Student: Which surface does the binder cover on this target, a YggU-like protein from Pleosporineae? These are the sequences.

Target: MSTPAIRFVAARGPKGQTLATIQLLCHVKPGVSANREGIGSVSDELIQVCVAAQAREGEANKAVREVIADALKVPKSDVDIAKGMKSREKAVAVNLTNTIGTPEEEVE

Starting binder: SNIFEIVIEYRDKASPFPNEDDDSVPVDMKEVVRYINIFIREIMKLLKKAKKGDKESKEFKKALKDATFNVTVKDKKGKIKKFQLTTKEVKKLQ

Folding the sequences together gives this model.
């Protein structure tokens, strides 16, 4: 059975807030021209991510985090490569906690 | 049609008044629908950034109209309830 490319996971955090992540199975295409950086395709099997960075591990990982963070409008610090640091197939975890939001606190 | 996984952890006493004869995991359906809508919104952000004219992305976007969401709810005791919702059912529950 293939694992879906996109999964959503929610849990209760220590302060009662909702902790949420979206998990993305990404395939990295390195060495593209700068105007082709970004998401190539989205399907139920994978998300193709095109980066200008060469195949050197640290540069590609940084570029993937930036592409995903830009696409989902989250800070880069909320994007983590959970598996496949040395692979073109990467499991990317995105923290969505701030996107879900918390109830507005009243000013006292 | 596409099948998506939604995993939600609830506390055993999320409802103040659980059924005494029912050992099932309590499920807040409004919260489940909210999470599915957040999930769809994030998928749409990815699709908006996909390469223009990409056929796989267009087919995936169409498939979301008839998607099935496999929902797993896990309480603090580790008890699990699984069920499915379709895109149509999600819209009906809103």
């Amino acid at each position: 059975m293939s694992t879906p490319a996109i999964r959503f996971v929610a849990a209760r955090g220590p302060k009662g807030q909702t902790l949420a992540t979206i998990q993305l199975l990404c395939h990295v295409k390195p060495g593209v021209s700068a105007n082709r950086e970004g998401i190539g395709s989205v399907s139920d099997e994978l998300i193709q991510v095109c980066v200008a960075a060469q195949a050197r591990e640290g540069e590609a990982n940084k570029a993937v985090r930036e592409v995903i963070a830009d696409a989902l409008k989250v800070p880069k610090s909320d994007v983590d490569i959970a598996k496949g640091m040395k692979s073109r197939e990467k499991a990317v975890a995105v923290n969505l906690t701030n996107t879900i939001g918390t109830p507005e606190e009243e000013v006292e | 049609s596409n099948i998506f996984e939604i995993v939600i952890e609830y506390r055993d006493k999320a409802s103040p008044f659980p059924n005494e004869d029912d050992d099932s995991v309590p499920v807040d359906m409004k919260e489940v629908v909210r999470y599915i809508n957040i999930f769809i919104r994030e998928i749409m952000k990815l699709l908006k950034k996909a390469k223009k004219g990409d056929k796989e992305s267009k087919e995936f976007k169409k498939a979301l109209k008839d998607a099935t969401f496999n929902v797993t709810v896990k309480d603090k005791k580790g008890k699990i309830k699984k069920f499915q919702l379709t895109t149509k059912e999600v819209k009906k529950l809103q």

Tutor: It covers an exposed strand edge and the largely hydrophobic face beside it. The binder's first strand pairs with the target's Phe8 and Ala10, its first helix lies across the target's Ile6, Ile22, Ile39 and Leu72, and its second helix reaches the target's Val42. All structures and outcomes here are computed, with effects judged by comparing predicted interfaces rather than by measurement.

Student: What happens with phenylalanine in place of Leu46 and alanine in place of Phe60?

Tutor: The mutant ranks worse, so the starting design remains the running best. In the first helix, Phe46 keeps leucine's contacts with the target's Ile39 and Leu72 and reaches further, to Leu24 and Ile47 among others. In the second helix, Ala60 gives up phenylalanine's hold on the target's Ile6, Val42, Ser43 and Asp44. That loss may outweigh the gain, though neither edit is isolated.

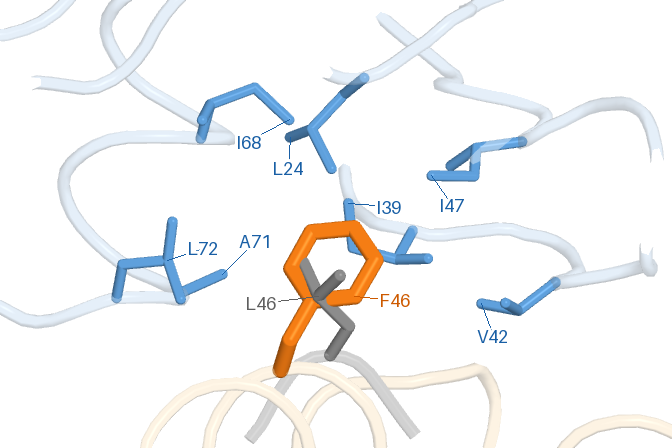
Phenylalanine in place of Leu46 near the target's Ile39, Ile47 and Leu72, with the old side chain gray, the new one orange and target residues blue. These views use one predicted model apiece and draw its polar contacts as dashes; the text follows the consensus of the predictions, so the two can differ.

Student: And leucine in place of Glu42?

Tutor: It ranks about level and is not kept. Glutamate in this first-helix position touches the target's Leu96, and leucine adds Ile22 and Leu72. A nonpolar side chain should suit those neighbours, so the contacts don't explain the lack of benefit.

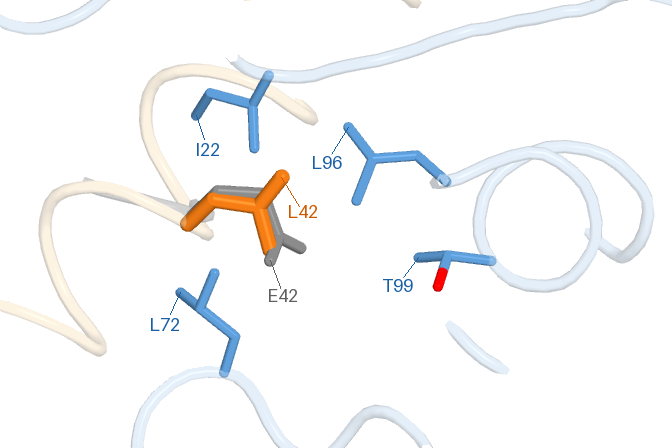
Leucine in place of Glu42, with the target's Ile22, Leu72 and Leu96.

Student: What about asparagine in place of Asp54, with glycine in place of Ala63?

Tutor: The modelled interface improves, and both edits enter the running best. Loop residue 54 rests against the target's Ser41 either way, and helix residue 63 has no lasting target contact. Elsewhere, the binder's Asp12 gains contact with the target's Gly13, while its Lys51 loses a backbone hydrogen bond to the target's Gly40. Neither the cause nor the responsible edit is clear.

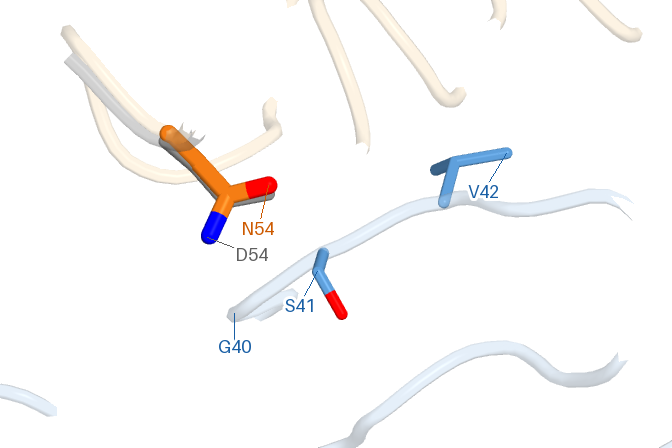
Asparagine in place of Asp54, beside the target's Gly40, Ser41 and Val42.

Student: How does phenylalanine in place of Tyr10 fare?

Tutor: The ranking hardly moves, and tyrosine stays. Either ring lies against the target's Arg12 from this loop, suggesting the hydroxyl is dispensable. The binder's Asp12 gains a salt bridge to that arginine, but some strand packing disappears.

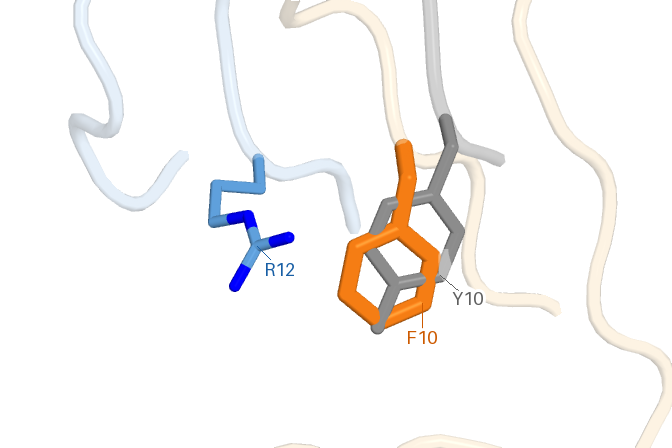
Phenylalanine in place of Tyr10, next to the target's Arg12.

Student: Suppose we have leucine in place of Phe4 and methionine in place of Ile43?

Tutor: This mutant scores level with the running best, and neither edit is retained. Strand residue 4 only grazes the target's Ile6 in either form, while Met43 in the first helix leans on it as isoleucine does. Both swaps preserve nonpolar character, which may be why little changes.

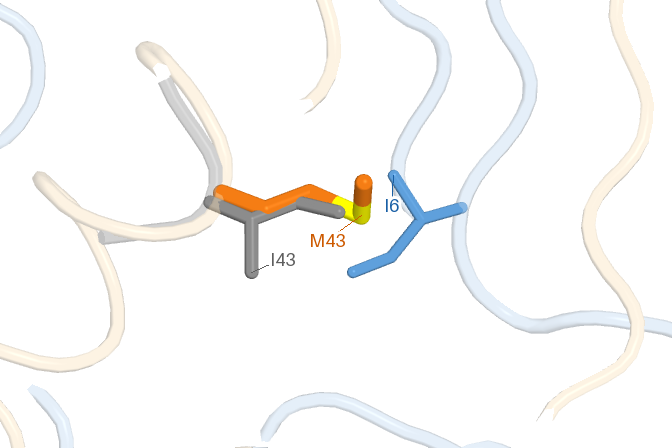
Methionine in place of Ile43, with the target's Ile6.

Student: And isoleucine in place of Val7?

Tutor: There is no appreciable change, so valine remains. Both make backbone hydrogen bonds to the target's Phe8 and Ala10 and touch its Val9. These branched side chains both suit a strand, and the extra carbon finds no new partner.

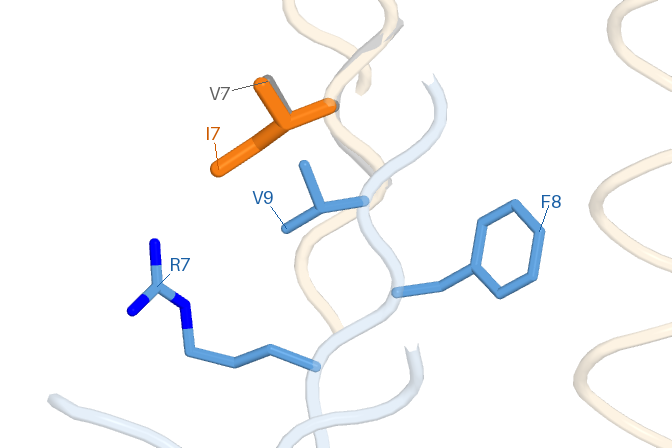
Isoleucine in place of Val7, alongside the target's Arg7, Phe8 and Val9.

Student: What does aspartate in place of Glu42 do?

Tutor: It ranks much the same and is left behind. The shorter acid keeps the target's Leu96 and also meets Leu72. With glutamate, leucine and aspartate all comparable, this position seems tolerant.

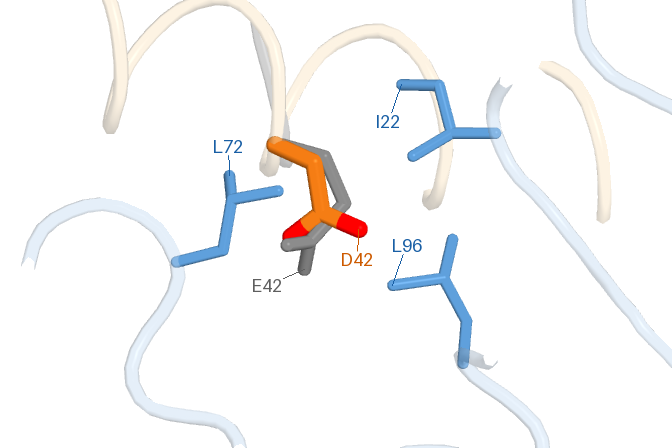
Aspartate in place of Glu42, near the target's Ile22, Leu72 and Leu96.

Student: How about leucine in place of Ile3?

Tutor: The modelled interface holds steady, and the edit is dropped. Near the binder's tip, isoleucine brushes the target's Pro4, whereas leucine settles against Met1. Contact with a probably mobile chain end may count for little.

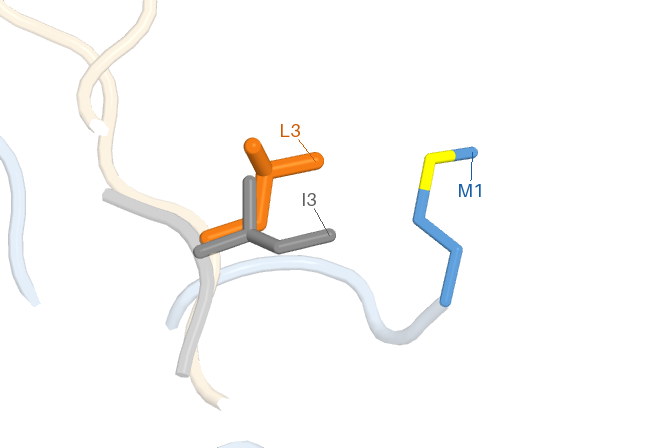
Leucine in place of Ile3, with the target's Met1.

Student: What comes of aspartate in place of Glu31 and leucine in place of Ser57?

Tutor: The pair scores below the running best and is discarded. Asp31 preserves the first helix's salt bridge to the target's Arg12. Leucine, however, cannot make serine's side-chain hydrogen bond to the target's Val42 backbone, and finds no stable contact. The binder's Asn54 and Phe60 also lose packing. I suspect position 57 loosens the second helix, though the edits come together.

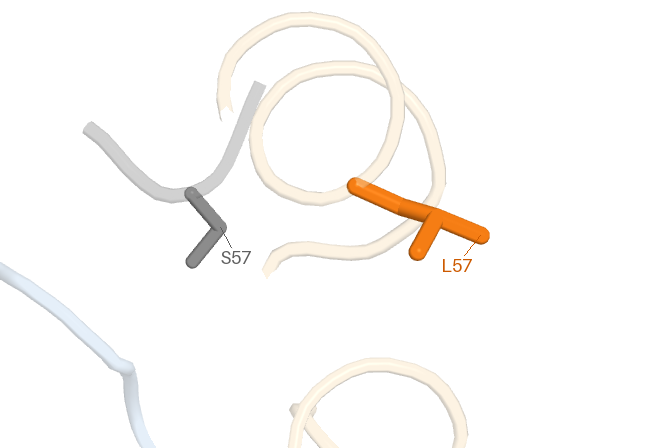
Leucine in place of Ser57, with the old binder laid onto the new pose and no target residue near enough to draw.

Student: And lysine in place of Leu47, with tyrosine in place of Phe60?

Tutor: The modelled interface deteriorates, so both are set aside. Lys47 in the first helix still touches the target's Val42 and adds a hydrogen bond to its backbone. Tyr60 merely skims the target's Asp44, losing phenylalanine's broad contact, and the binder's Ser57 loses its hydrogen bond. A new charge or hydroxyl could each disturb this nonpolar cluster.

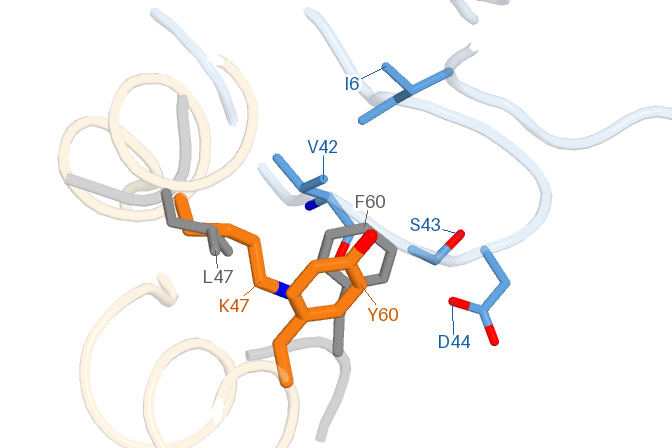
Tyrosine in place of Phe60 and lysine in place of Leu47, with the target's Ile6, Val42, Ser43 and Asp44.

Student: What happens with lysine in place of Phe4?

Tutor: It scores above the running best and takes over. The pose shifts: where phenylalanine grazed the target's Ile6, Lys4 pairs through its backbone with the target's Arg12. The binder's Ile6 now pairs with the target's Ala10, while its Glu5 and Val7 release their backbone bonds to the target's Phe8. Since the new bonds involve backbone atoms, lysine probably acts indirectly, favoring a strand arrangement that the nonpolar phenylalanine and leucine do not.

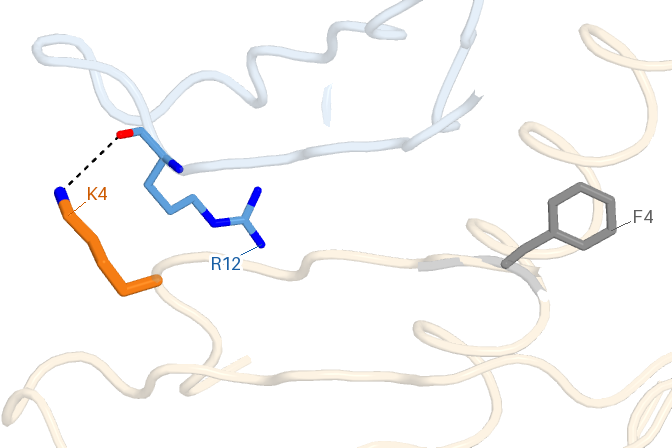
Lysine in place of Phe4 beside the target's Arg12, with the old binder laid onto the new pose.

Student: And threonine in place of Asp12?

Tutor: That ranks better and is carried forward. In the shifted pose, this loop aspartate sits against the target's Asp44, putting negative charges together. Threonine keeps the packing and hydrogen bonds to Asp44 through both side chain and backbone, and the binder's Lys13 adds a backbone bond to it. Relieving the repulsion plausibly lets the loop settle.

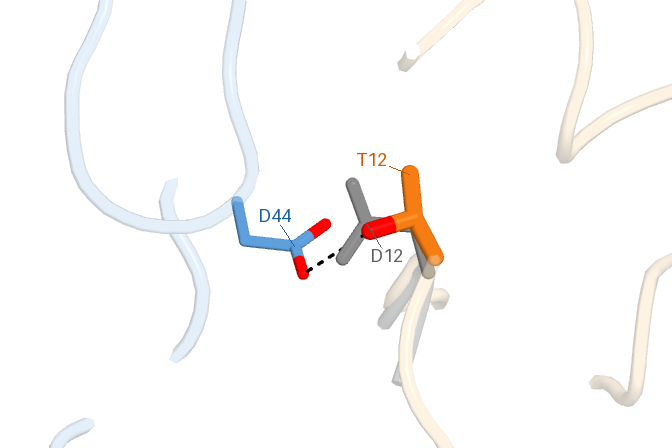
Threonine in place of Asp12, with the target's Asp44.

Student: What about tryptophan in place of Ile8?

Tutor: The mutant ranks far worse, and isoleucine stays. Trp8 retains the strand's backbone pairing and packing with the target's Phe8 and also reaches Ala10. But the binder's Ile6 loses its packing on that alanine, and its Arg11 comes away from the target's Met1 and Asp44. The bulky ring seems to displace its neighbours.

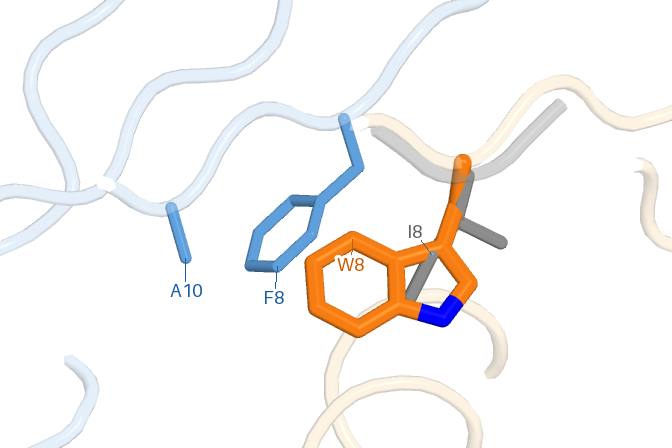
Tryptophan in place of Ile8, against the target's Phe8 and Ala10.

Student: How do alanine in place of Glu5 and lysine in place of Ala50 fare?

Tutor: Together they score far below the running best, and neither is kept. On the strand, Ala5 touches the target's Ala11 but loses glutamate's contact with Val9. In the loop, alanine lightly meets the target's Ile39 and Val42, while Lys50 presses on Ile39, and the neighbouring Lys51 loses packing on the target's Gly40. Thinner strand packing or a charge crowded against nonpolar residues could be responsible.

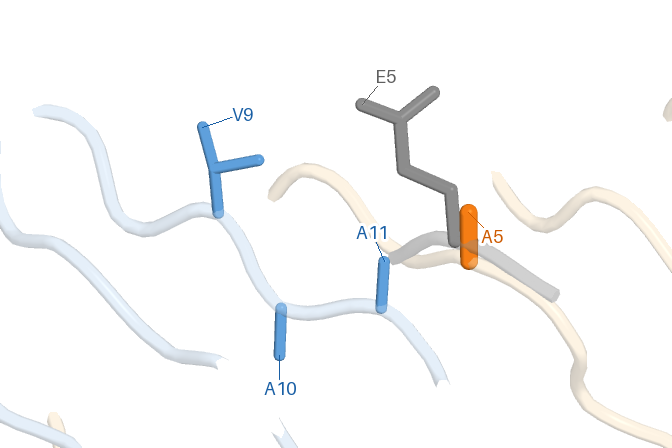
Alanine in place of Glu5, with the target's Val9, Ala10 and Ala11.

Student: And methionine in place of Asn54?

Tutor: The modelled interface deteriorates, so asparagine remains. Both touch the target's Ser41. The binder's Lys51 regains its backbone bond to the target's Gly40, while its Ser57 loses a backbone bond to the target's Val42 and its Glu5 loses the target's Val9. A long nonpolar side chain may suit this loop less than a short polar one.

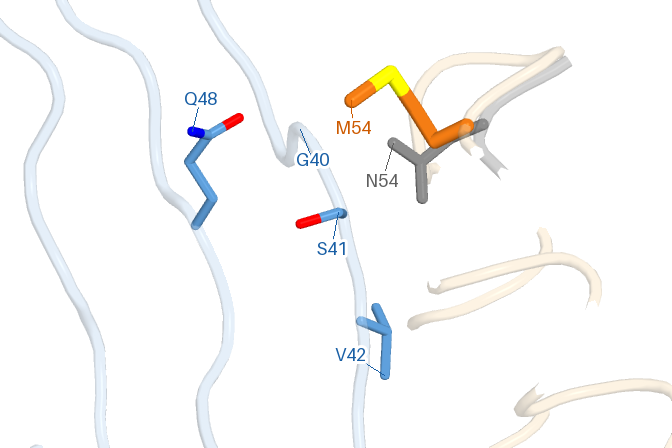
Methionine in place of Asn54, near the target's Ser41, Val42 and Gln48.

Student: What about alanine in place of Thr12, with aspartate in place of Asn54?

Tutor: The ranking is essentially unchanged, and the running best stands. Ala12 keeps only the backbone bond to the target's Asp44, hinting that removing the acid matters more than threonine's hydroxyl. Asp54 still touches the target's Ser41. The backbone bonds of the binder's Lys51 and Ser57 trade just as with methionine, so that trade alone cannot explain methionine's result. The paired edits could also mask each other.

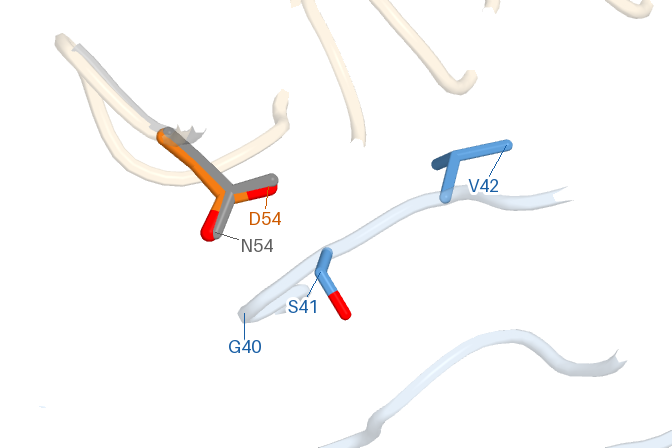
Aspartate in place of Asn54, with the target's Gly40, Ser41 and Val42.

Student: Which design is best overall?

Tutor: The one with lysine in place of Phe4, threonine in place of Asp12, asparagine in place of Asp54 and glycine in place of Ala63. It ranks far better than the start, with a confidently predicted interface.

Final binder: SNIKEIVIEYRTKASPFPNEDDDSVPVDMKEVVRYINIFIREIMKLLKKAKKGNKESKEFKKGLKDATFNVTVKDKKGKIKKFQLTTKEVKKLQ

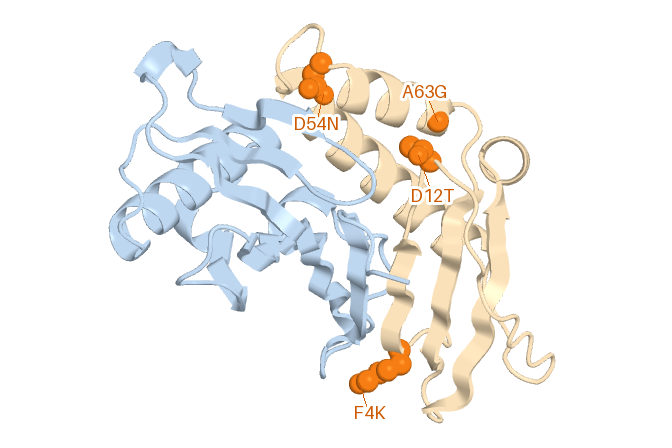
The whole final complex, with the target pale blue, the binder pale orange and side chains that differ from the start as orange spheres.

Student: So what does this target want from a binder?

Tutor: The predictions favor a strand whose Lys4, Ile6 and Ile8 pair with the target's Arg12, Ala10 and Phe8, with a compact nonpolar side chain at binder position 8. They favor an uncharged residue at binder position 12, facing the target's Asp44, and a short polar one at 54. On the first helix, Tyr35, Ile38, Phe39, Ile43, Leu46 and Leu47 cover the hydrophobic face, though none is varied alone, while position 42 is permissive. Around the target's Val42, the better designs keep the binder's small hydrogen-bonding Ser57 and aromatic Phe60.

The predictions argue against tryptophan at binder position 8, aspartate at 12 in this pose and methionine at 54. From paired edits only, they also caution against replacing the binder's Glu5, Ser57 or Phe60, enlarging its Leu46, or putting lysine at 47 or 50.